Researcher: The target is a DUF2147 domain-containing protein from Gammaproteobacteria. The site spans several strands and their connecting loops.

Target sequence: MKLLLRMTITLGLLVSSPALLAADLNGLWKNDEQAIWINIQFDGDSATGTVARDDADPAAVGALILKEVVADSEAWHGQIYAKKLGAFKAAELTLTSSDQLTILVKMGLFSKSVGWTRVTALPAD

Starting binder, a three-helix minibinder: SYTIEDIKKAAEEVPGENEELTRMAERLLRKARRYEEDEDDEELEREIERDFADLSEKADELLGV

Computed backbone of the complex, before any changes:
């Protein structure tokens, strides 16, 4: 009877390290709906994002698209450039998996959720 | 559903950065203010609901990245 109690405790310690699963926004991300790729890079406690590729607007490469991205609980908050509005808007970034990012863009009572998928390289032309 | 106050707030918070979105918001605000003067106007209520849906769809399009 005492042996079964010790095995149960060991399993509980391996399951949850949210910081290990959700820690890293760094890297290359592809918009799930459009041919746009962004590179997210932390500098200390905050991140920026720049356009790595945009097939509809090749001149956009290098443009700032995310700024002031900081961790808050299980998410990140920052500002994203809404190109069709020509303005930065409040954003909430959430990792739904190690390779899936959701960015919620806010404008007053209106909002839009956009999915992004981690990639290791830009596609070949 | 949204209250008339929610609809007015949504329209008032539309930024001036997009002229079409601004015109849609201004039209919606005028109808919402008229509705507050006669809250039994069922045709105006339906117009407001339609205009708010149109504004919401346009905002969703413009918030795409």
């Amino acid at each position: 009877m005492k042996l079964l109690l010790r095995m149960t405790i060991t399993l509980g310690l391996l399951v949850s390290s949210p910081a290990l699963l959700a820690a890293d926004l760094n890297g290359l991300w592809k918009n799930d709906e459009q041919a746009i790729w962004i590179n997210i890079q932390f500098d200390g406690d905050s991140a920026t994002g720049t356009v790595a590729r945009d097939d509809a607007d090749p001149a956009a490469v290098g443009a700032l698209i995310l700024k002031e991205v900081v961790a808050d609980s299980e998410a990140w908050h920052g500002q994203i450039y809404a190109k069709k509005l020509g303005a930065f808007k409040a954003a909430e970034l959430t990792l739904t998996s190690s390779d899936q990012l959701t960015i919620l863009v806010k404008m007053g009572l209106f909002s839009k959720s956009v999915g992004w998928t981690r990639v290791t390289a830009l596609p070949a032309d | 559903s949204y209250t008339i106050e929610d609809i007015k707030k949504a329209a008032e918070e539309v930024p001036g950065e997009n002229e079409e979105l601004t015109r849609m918001a201004e039209r919606l605000l005028r109808k919402a203010r008229r509705y507050e003067e006669d809250e039994d106007d069922e045709e105006l209520e339906r117009e407001i609901e339609r205009d708010f849906a149109d504004l919401s769809e346009k905002a969703d399009e413009l918030l795409g990245v």

Modeller: The structures are computed, not measured, as is every verdict on whether a replacement helps, harms or preserves binding. Residues numbered 80 and above are the target's, and lower ones are the binder's unless stated otherwise. Each mutant is built on the reference, the best design so far.

Researcher: What does D6I/E61Y/G64S do? D6 in helix 1 grazes L109, E61 in helix 3 grazes K84, and G64 in the tail brushes K112.

Modeller: It ranks higher and becomes the reference. I6 remains peripheral, but Y61 rests against K84 and S64 against K112. Covering the lysines' hydrocarbon stems may help, though no replacement is tested alone.

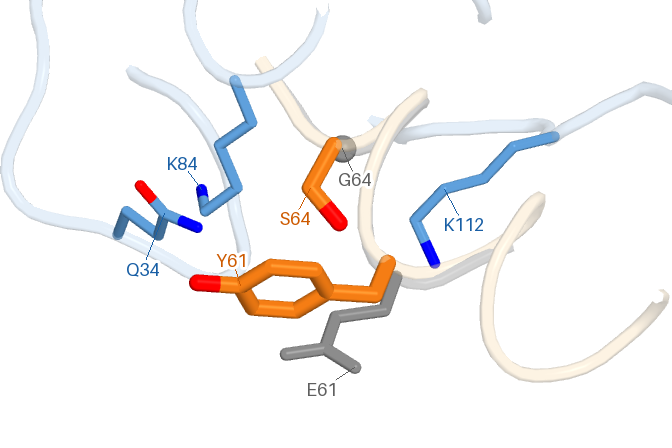
G64S and E61Y near target Q34, K84 and K112, with old side chains gray, new ones orange and target residues blue. Here and below, any dashes link polar atoms that lie close in one sampled model; a bond that most other predictions lack is treated as absent in the text.

Researcher: In K9R/A10E/S56D, K9 lies against L109, A10 meets L109 and F110, and S56 skims F110.

Modeller: Predicted affinity decreases. R9 hardly reaches L109, E10 loses F110, and D56 forms a salt bridge with target R6. E13 and V14 gain contacts, but the tail loses some. Charge at position 10 probably suits this hydrophobic loop poorly.

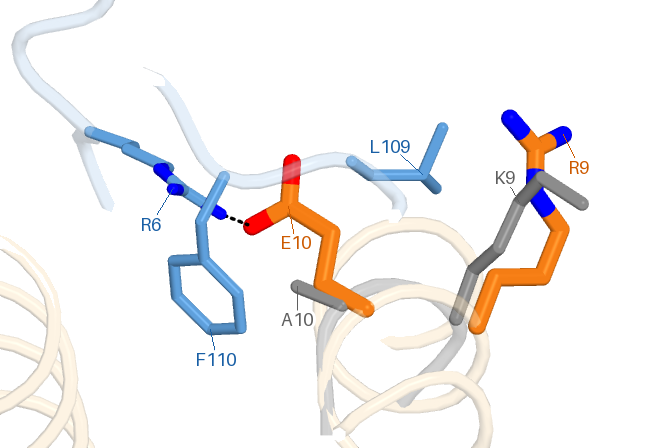
A10E and K9R with target R6, L109 and F110, the old binder superimposed on the new pose.

Researcher: And E26R? This helix 2 glutamate has no stable contact with the target.

Modeller: Predicted binding is essentially unchanged, and the reference stays. Arginine makes no lasting contact either, presumably why the charge reversal is tolerated.

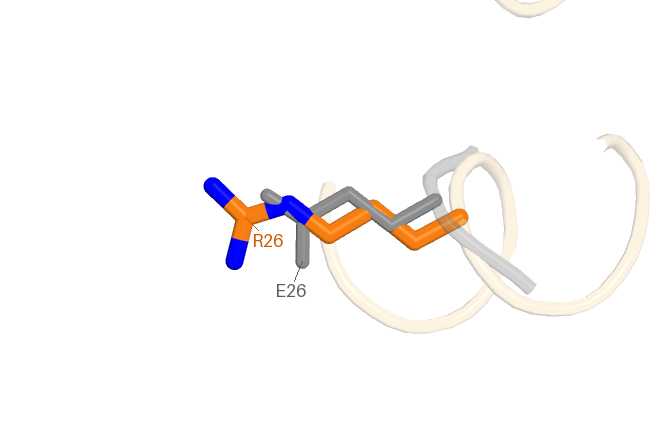
E26R, with no target residue close enough to draw.

Researcher: Take A10S/P15E/L55N. A10 touches L109 and F110, P15 in the first loop touches M107, and L55 in helix 3 touches F110.

Modeller: The modelled interface deteriorates sharply. S10 keeps its partners, but E15 leaves M107 and N55 only grazes F110. New contacts from V14 and E17 do not compensate. Making the surroundings of M107 and F110 more polar is a likely cause.

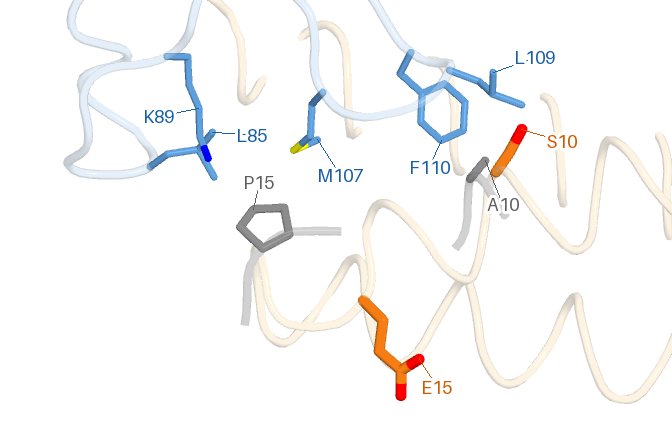
A10S and P15E with target L85, K89, M107, L109 and F110.

Researcher: What about L55R/S64N, where leucine sits against F110 and serine against K112?

Modeller: This ranks far lower, with no reliable binding pose to inspect. Arginine may be a poor substitute for leucine beside an aromatic ring, but N64 could contribute too.

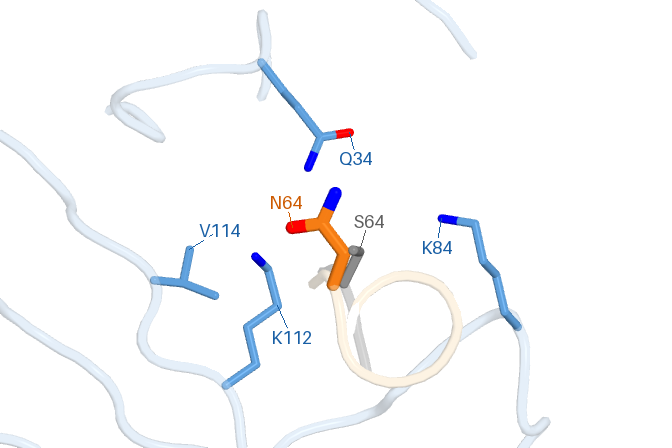
S64N with target Q34, K84, K112 and V114.

Researcher: A59L/L62I alters helix 3, where A59 meets F110 and L62 lies across K84 and L85.

Modeller: It is predicted to be severely damaging, and its placement is too uncertain to read contacts. Both residues stay hydrophobic, so I suspect shape: extra bulk at 59, or branching near the backbone at 62.

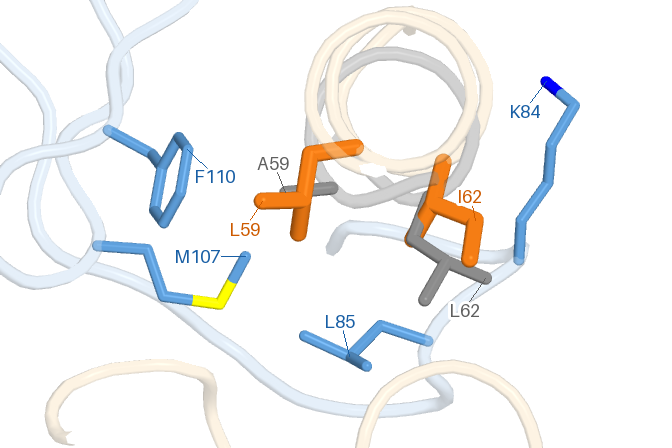
L62I and A59L with target K84, L85, M107 and F110.

Researcher: How does I6D/K9E/Y61D fare? I6 brushes L109, K9 rests on it, and Y61 covers K84.

Modeller: Predicted binding is reduced. D6 and E9 keep similar contacts, while D61 exchanges packing for a salt bridge with K84. An exposed ion pair may be worth less than the ring's coverage, although the other new acids confound that reading.

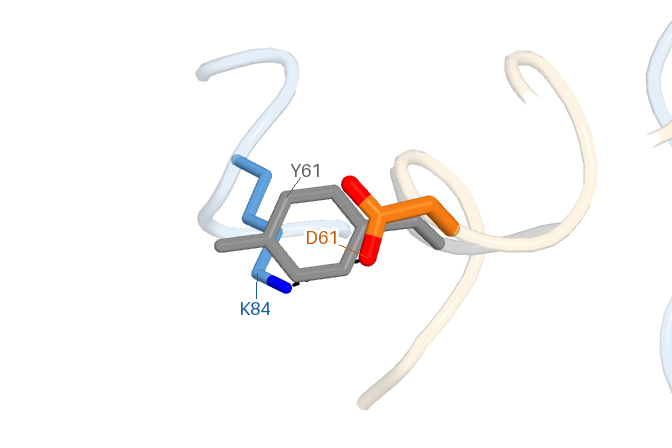
Y61D with target K84.

Researcher: And L62Q alone, replacing the leucine against K84 and L85?

Modeller: Predicted affinity decreases steeply. Q62 retains L85 but loses K84. The likely reason is that a polar amide cannot match leucine's fit against this largely hydrocarbon surface.

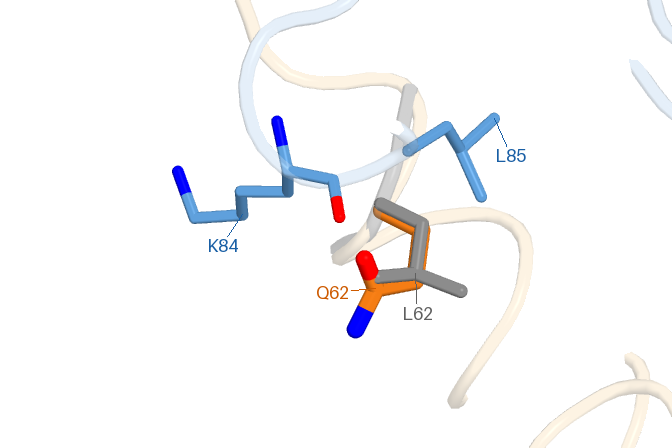
L62Q with target K84 and L85.

Researcher: E13Q is in helix 1, where the glutamate lightly touches G108 and L109.

Modeller: The modelled interface improves, making this the reference. Q13 settles against G108 and hydrogen-bonds to the L109 backbone, although V65 loses its contacts with target N31 and I65. A neutral amide may be easier than a charge to bring against this loop.

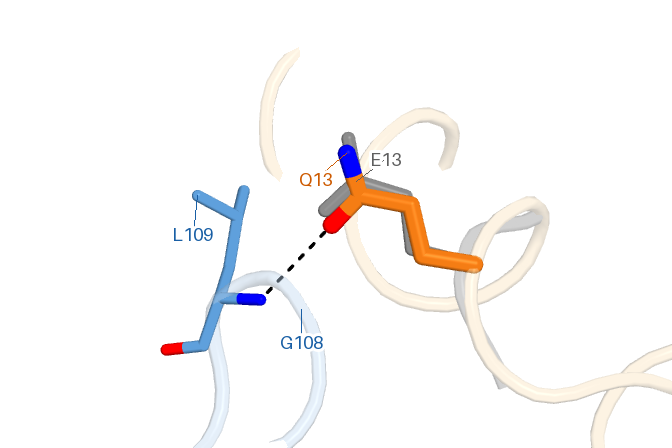
E13Q with target G108 and L109.

Researcher: Consider Y61E/L63Y/S64D. Y61 covers K84, S64 meets K112, and L63 nestles among M107, F110, S111 and K112.

Modeller: The mutant ranks much lower and finds no trustworthy pose. Tyrosine may be too large at 63, and acids near lysines evidently offer no rescue, but the effects cannot be separated.

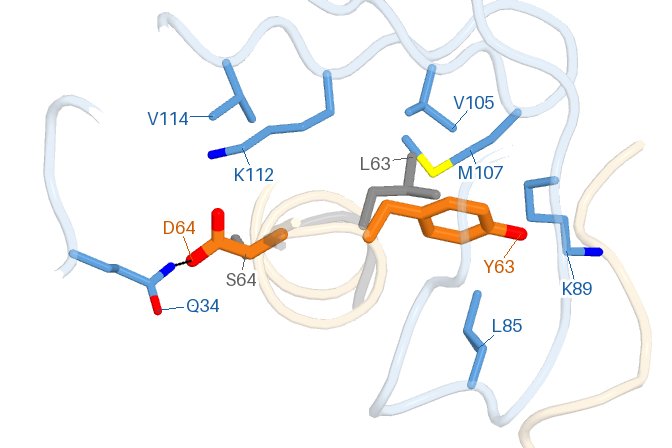
L63Y and S64D with target Q34, L85, K89, V105, M107, K112 and V114.

Researcher: What of Q13E/L62E/L63M? Q13 holds the G108–L109 loop, L62 spans K84 and L85, and L63 lies between M107 and K112.

Modeller: Predicted binding is greatly reduced. E13 keeps the same contacts, so that hydrogen bond does not require glutamine. E62 loses K84, and M63 gains V105 but loses M107, as does L21. Given L62Q, polarity at 62 is a plausible contributor.

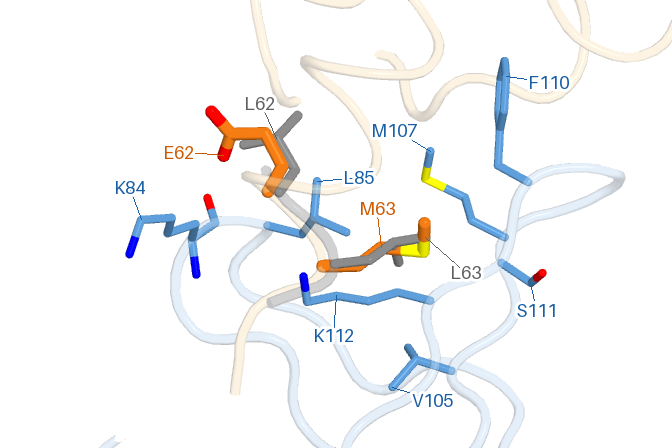
L63M and L62E with target K84, L85, V105, M107, F110, S111 and K112.

Researcher: In I6E/S56A/S64G, I6 grazes L109, S56 grazes F110, and S64 rests on K112.

Modeller: It ranks lower. E6 stays marginal and A56 moves against F110, but G64 only brushes K84 and K112. Glycine may loosen the tail, though V65 regains target I65, so the explanation is tentative.

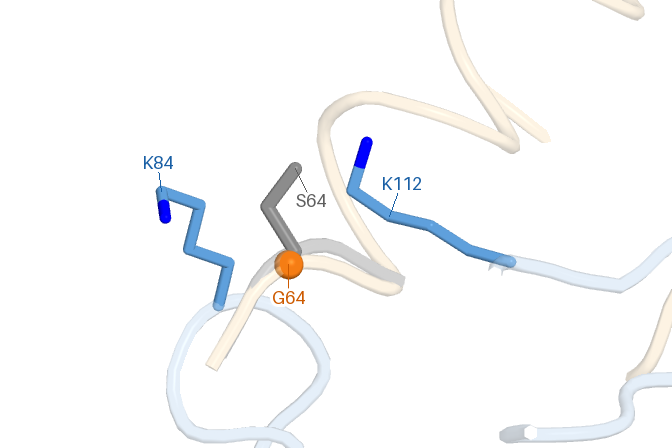
S64G with target K84 and K112.

Researcher: A10V/F52Y changes two neighbours of F110, with A10 also touching L109.

Modeller: Predicted affinity decreases. V10 keeps both partners, but Y52 loses steady contact, Q13 loses its hydrogen bond, and S64 leaves K112. Either enlargement might shift the loop's fit.

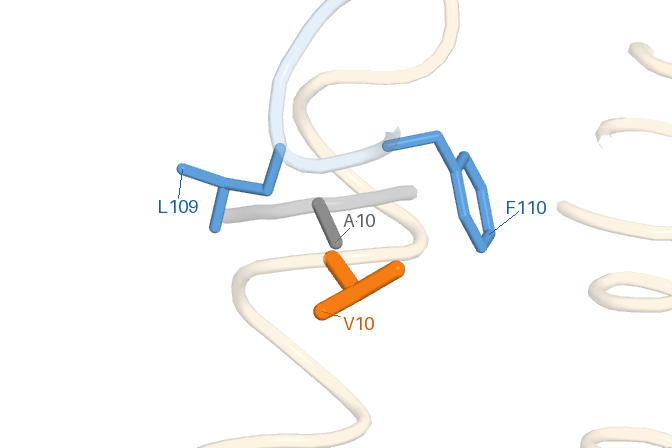
A10V with target L109 and F110.

Researcher: How about N18S/L62E/L63V? N18 in the first loop skims K84 and L85, L62 rests on both, and L63 contacts M107 and F110 through K112.

Modeller: The modelled interface deteriorates badly. S18 grazes only L85, E62 again loses K84, and V63 reaches V105 but gives up F110 and S111. Polarity at 62 and a shorter reach at 63 could both contribute.

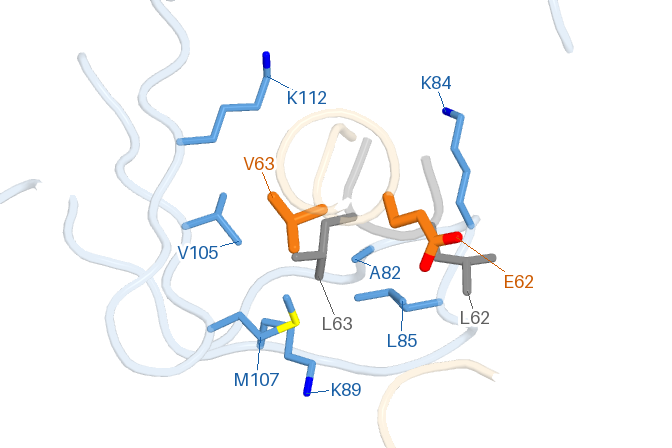
L63V and L62E with target A82, K84, L85, K89, V105, M107 and K112.

Researcher: I4L/K8M/K58L involves residues in helices 1 and 3, none in steady contact with the target.

Modeller: It is predicted to be advantageous and becomes the reference. The new residues also stay off the target, while V14 gains M107. Any effect seems indirect, perhaps through helix packing.

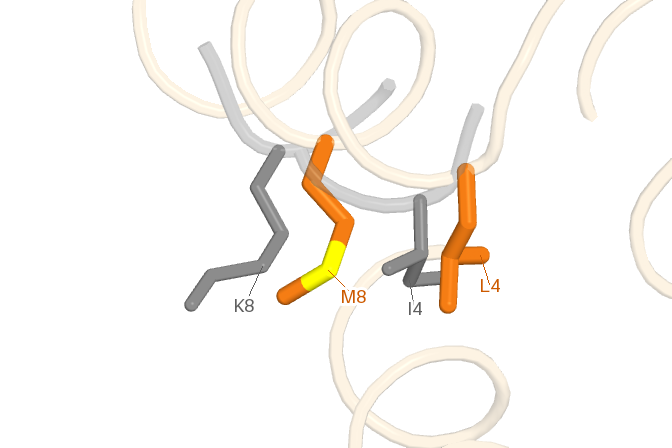
I4L and K8M, with no target residue close enough to draw.

Researcher: And P15I/Y35F? In this reference, neither P15 nor Y35, in helix 2, touches the target consistently.

Modeller: Predicted binding is improved, so both replacements carry forward. Neither new side chain makes stable target contact, leaving the gain unexplained by the interface.

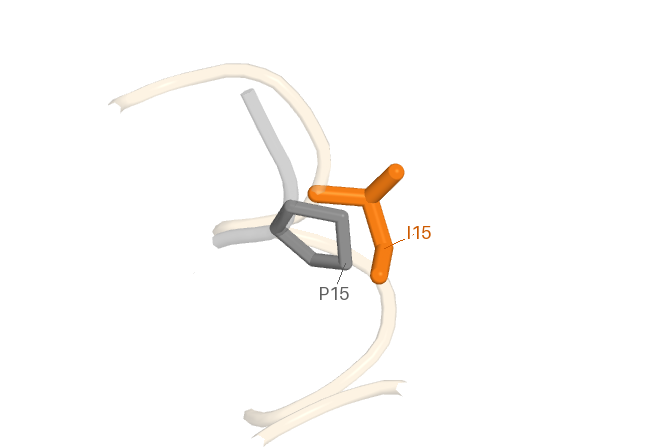
P15I, with no target residue close enough to draw.

Researcher: What does A59L do alone, at the alanine against F110?

Modeller: It ranks far lower. L59 touches M107 as well as F110, but L21 loses M107 and L63 loses F110 and S111. The larger side chain probably wedges its neighbours away, which could also explain A59L/L62I.

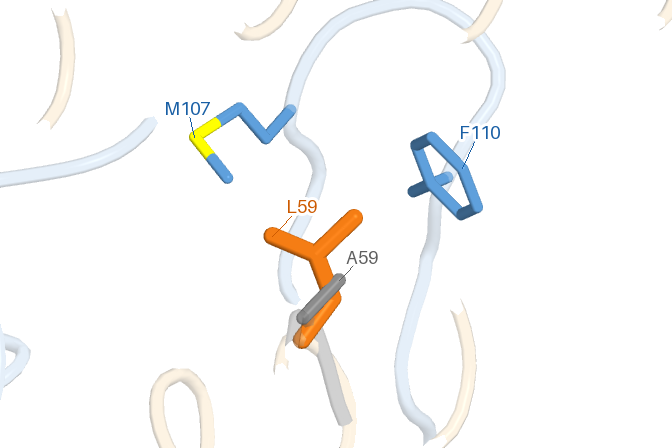
A59L with target M107 and F110.

Researcher: Which design is best overall?

Modeller: The one carrying I4L/D6I/K8M/E13Q/P15I/Y35F/K58L/E61Y/G64S. It ranks far higher than the start, with a confidently predicted interface.

Final sequence: SYTLEIIMKAAEQVIGENEELTRMAERLLRKARRFEEDEDDEELEREIERDFADLSELADYLLSV

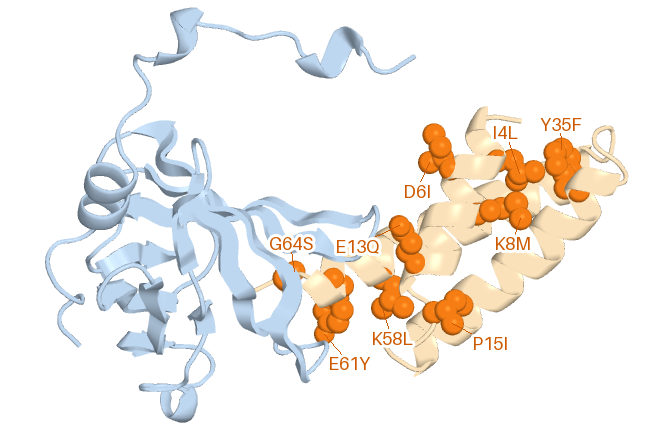
The final complex, with target pale blue, binder pale orange and side chains that differ from the start as orange spheres.

Researcher: So what does this target want from a binder?

Modeller: The predictions favor close hydrophobic packing around target M107, L109 and F110, supplied by binder A10, V14, L21, F52, L55, A59 and L63. Single replacements give the clearest guidance: a small residue at 59, leucine against K84 and L85 at 62, and neutral glutamine beside the loop backbone at 13. Combined replacements suggest keeping alanine at 10, leucine at 55 and 63, tyrosine at 61 and serine at 64. At the edges, E17 and D60 form salt bridges with K89 and K112, though neither is tested. The predictions argue against extra bulk around F110, polar substitutes for the interface leucines, and adding acids simply because lysines are nearby.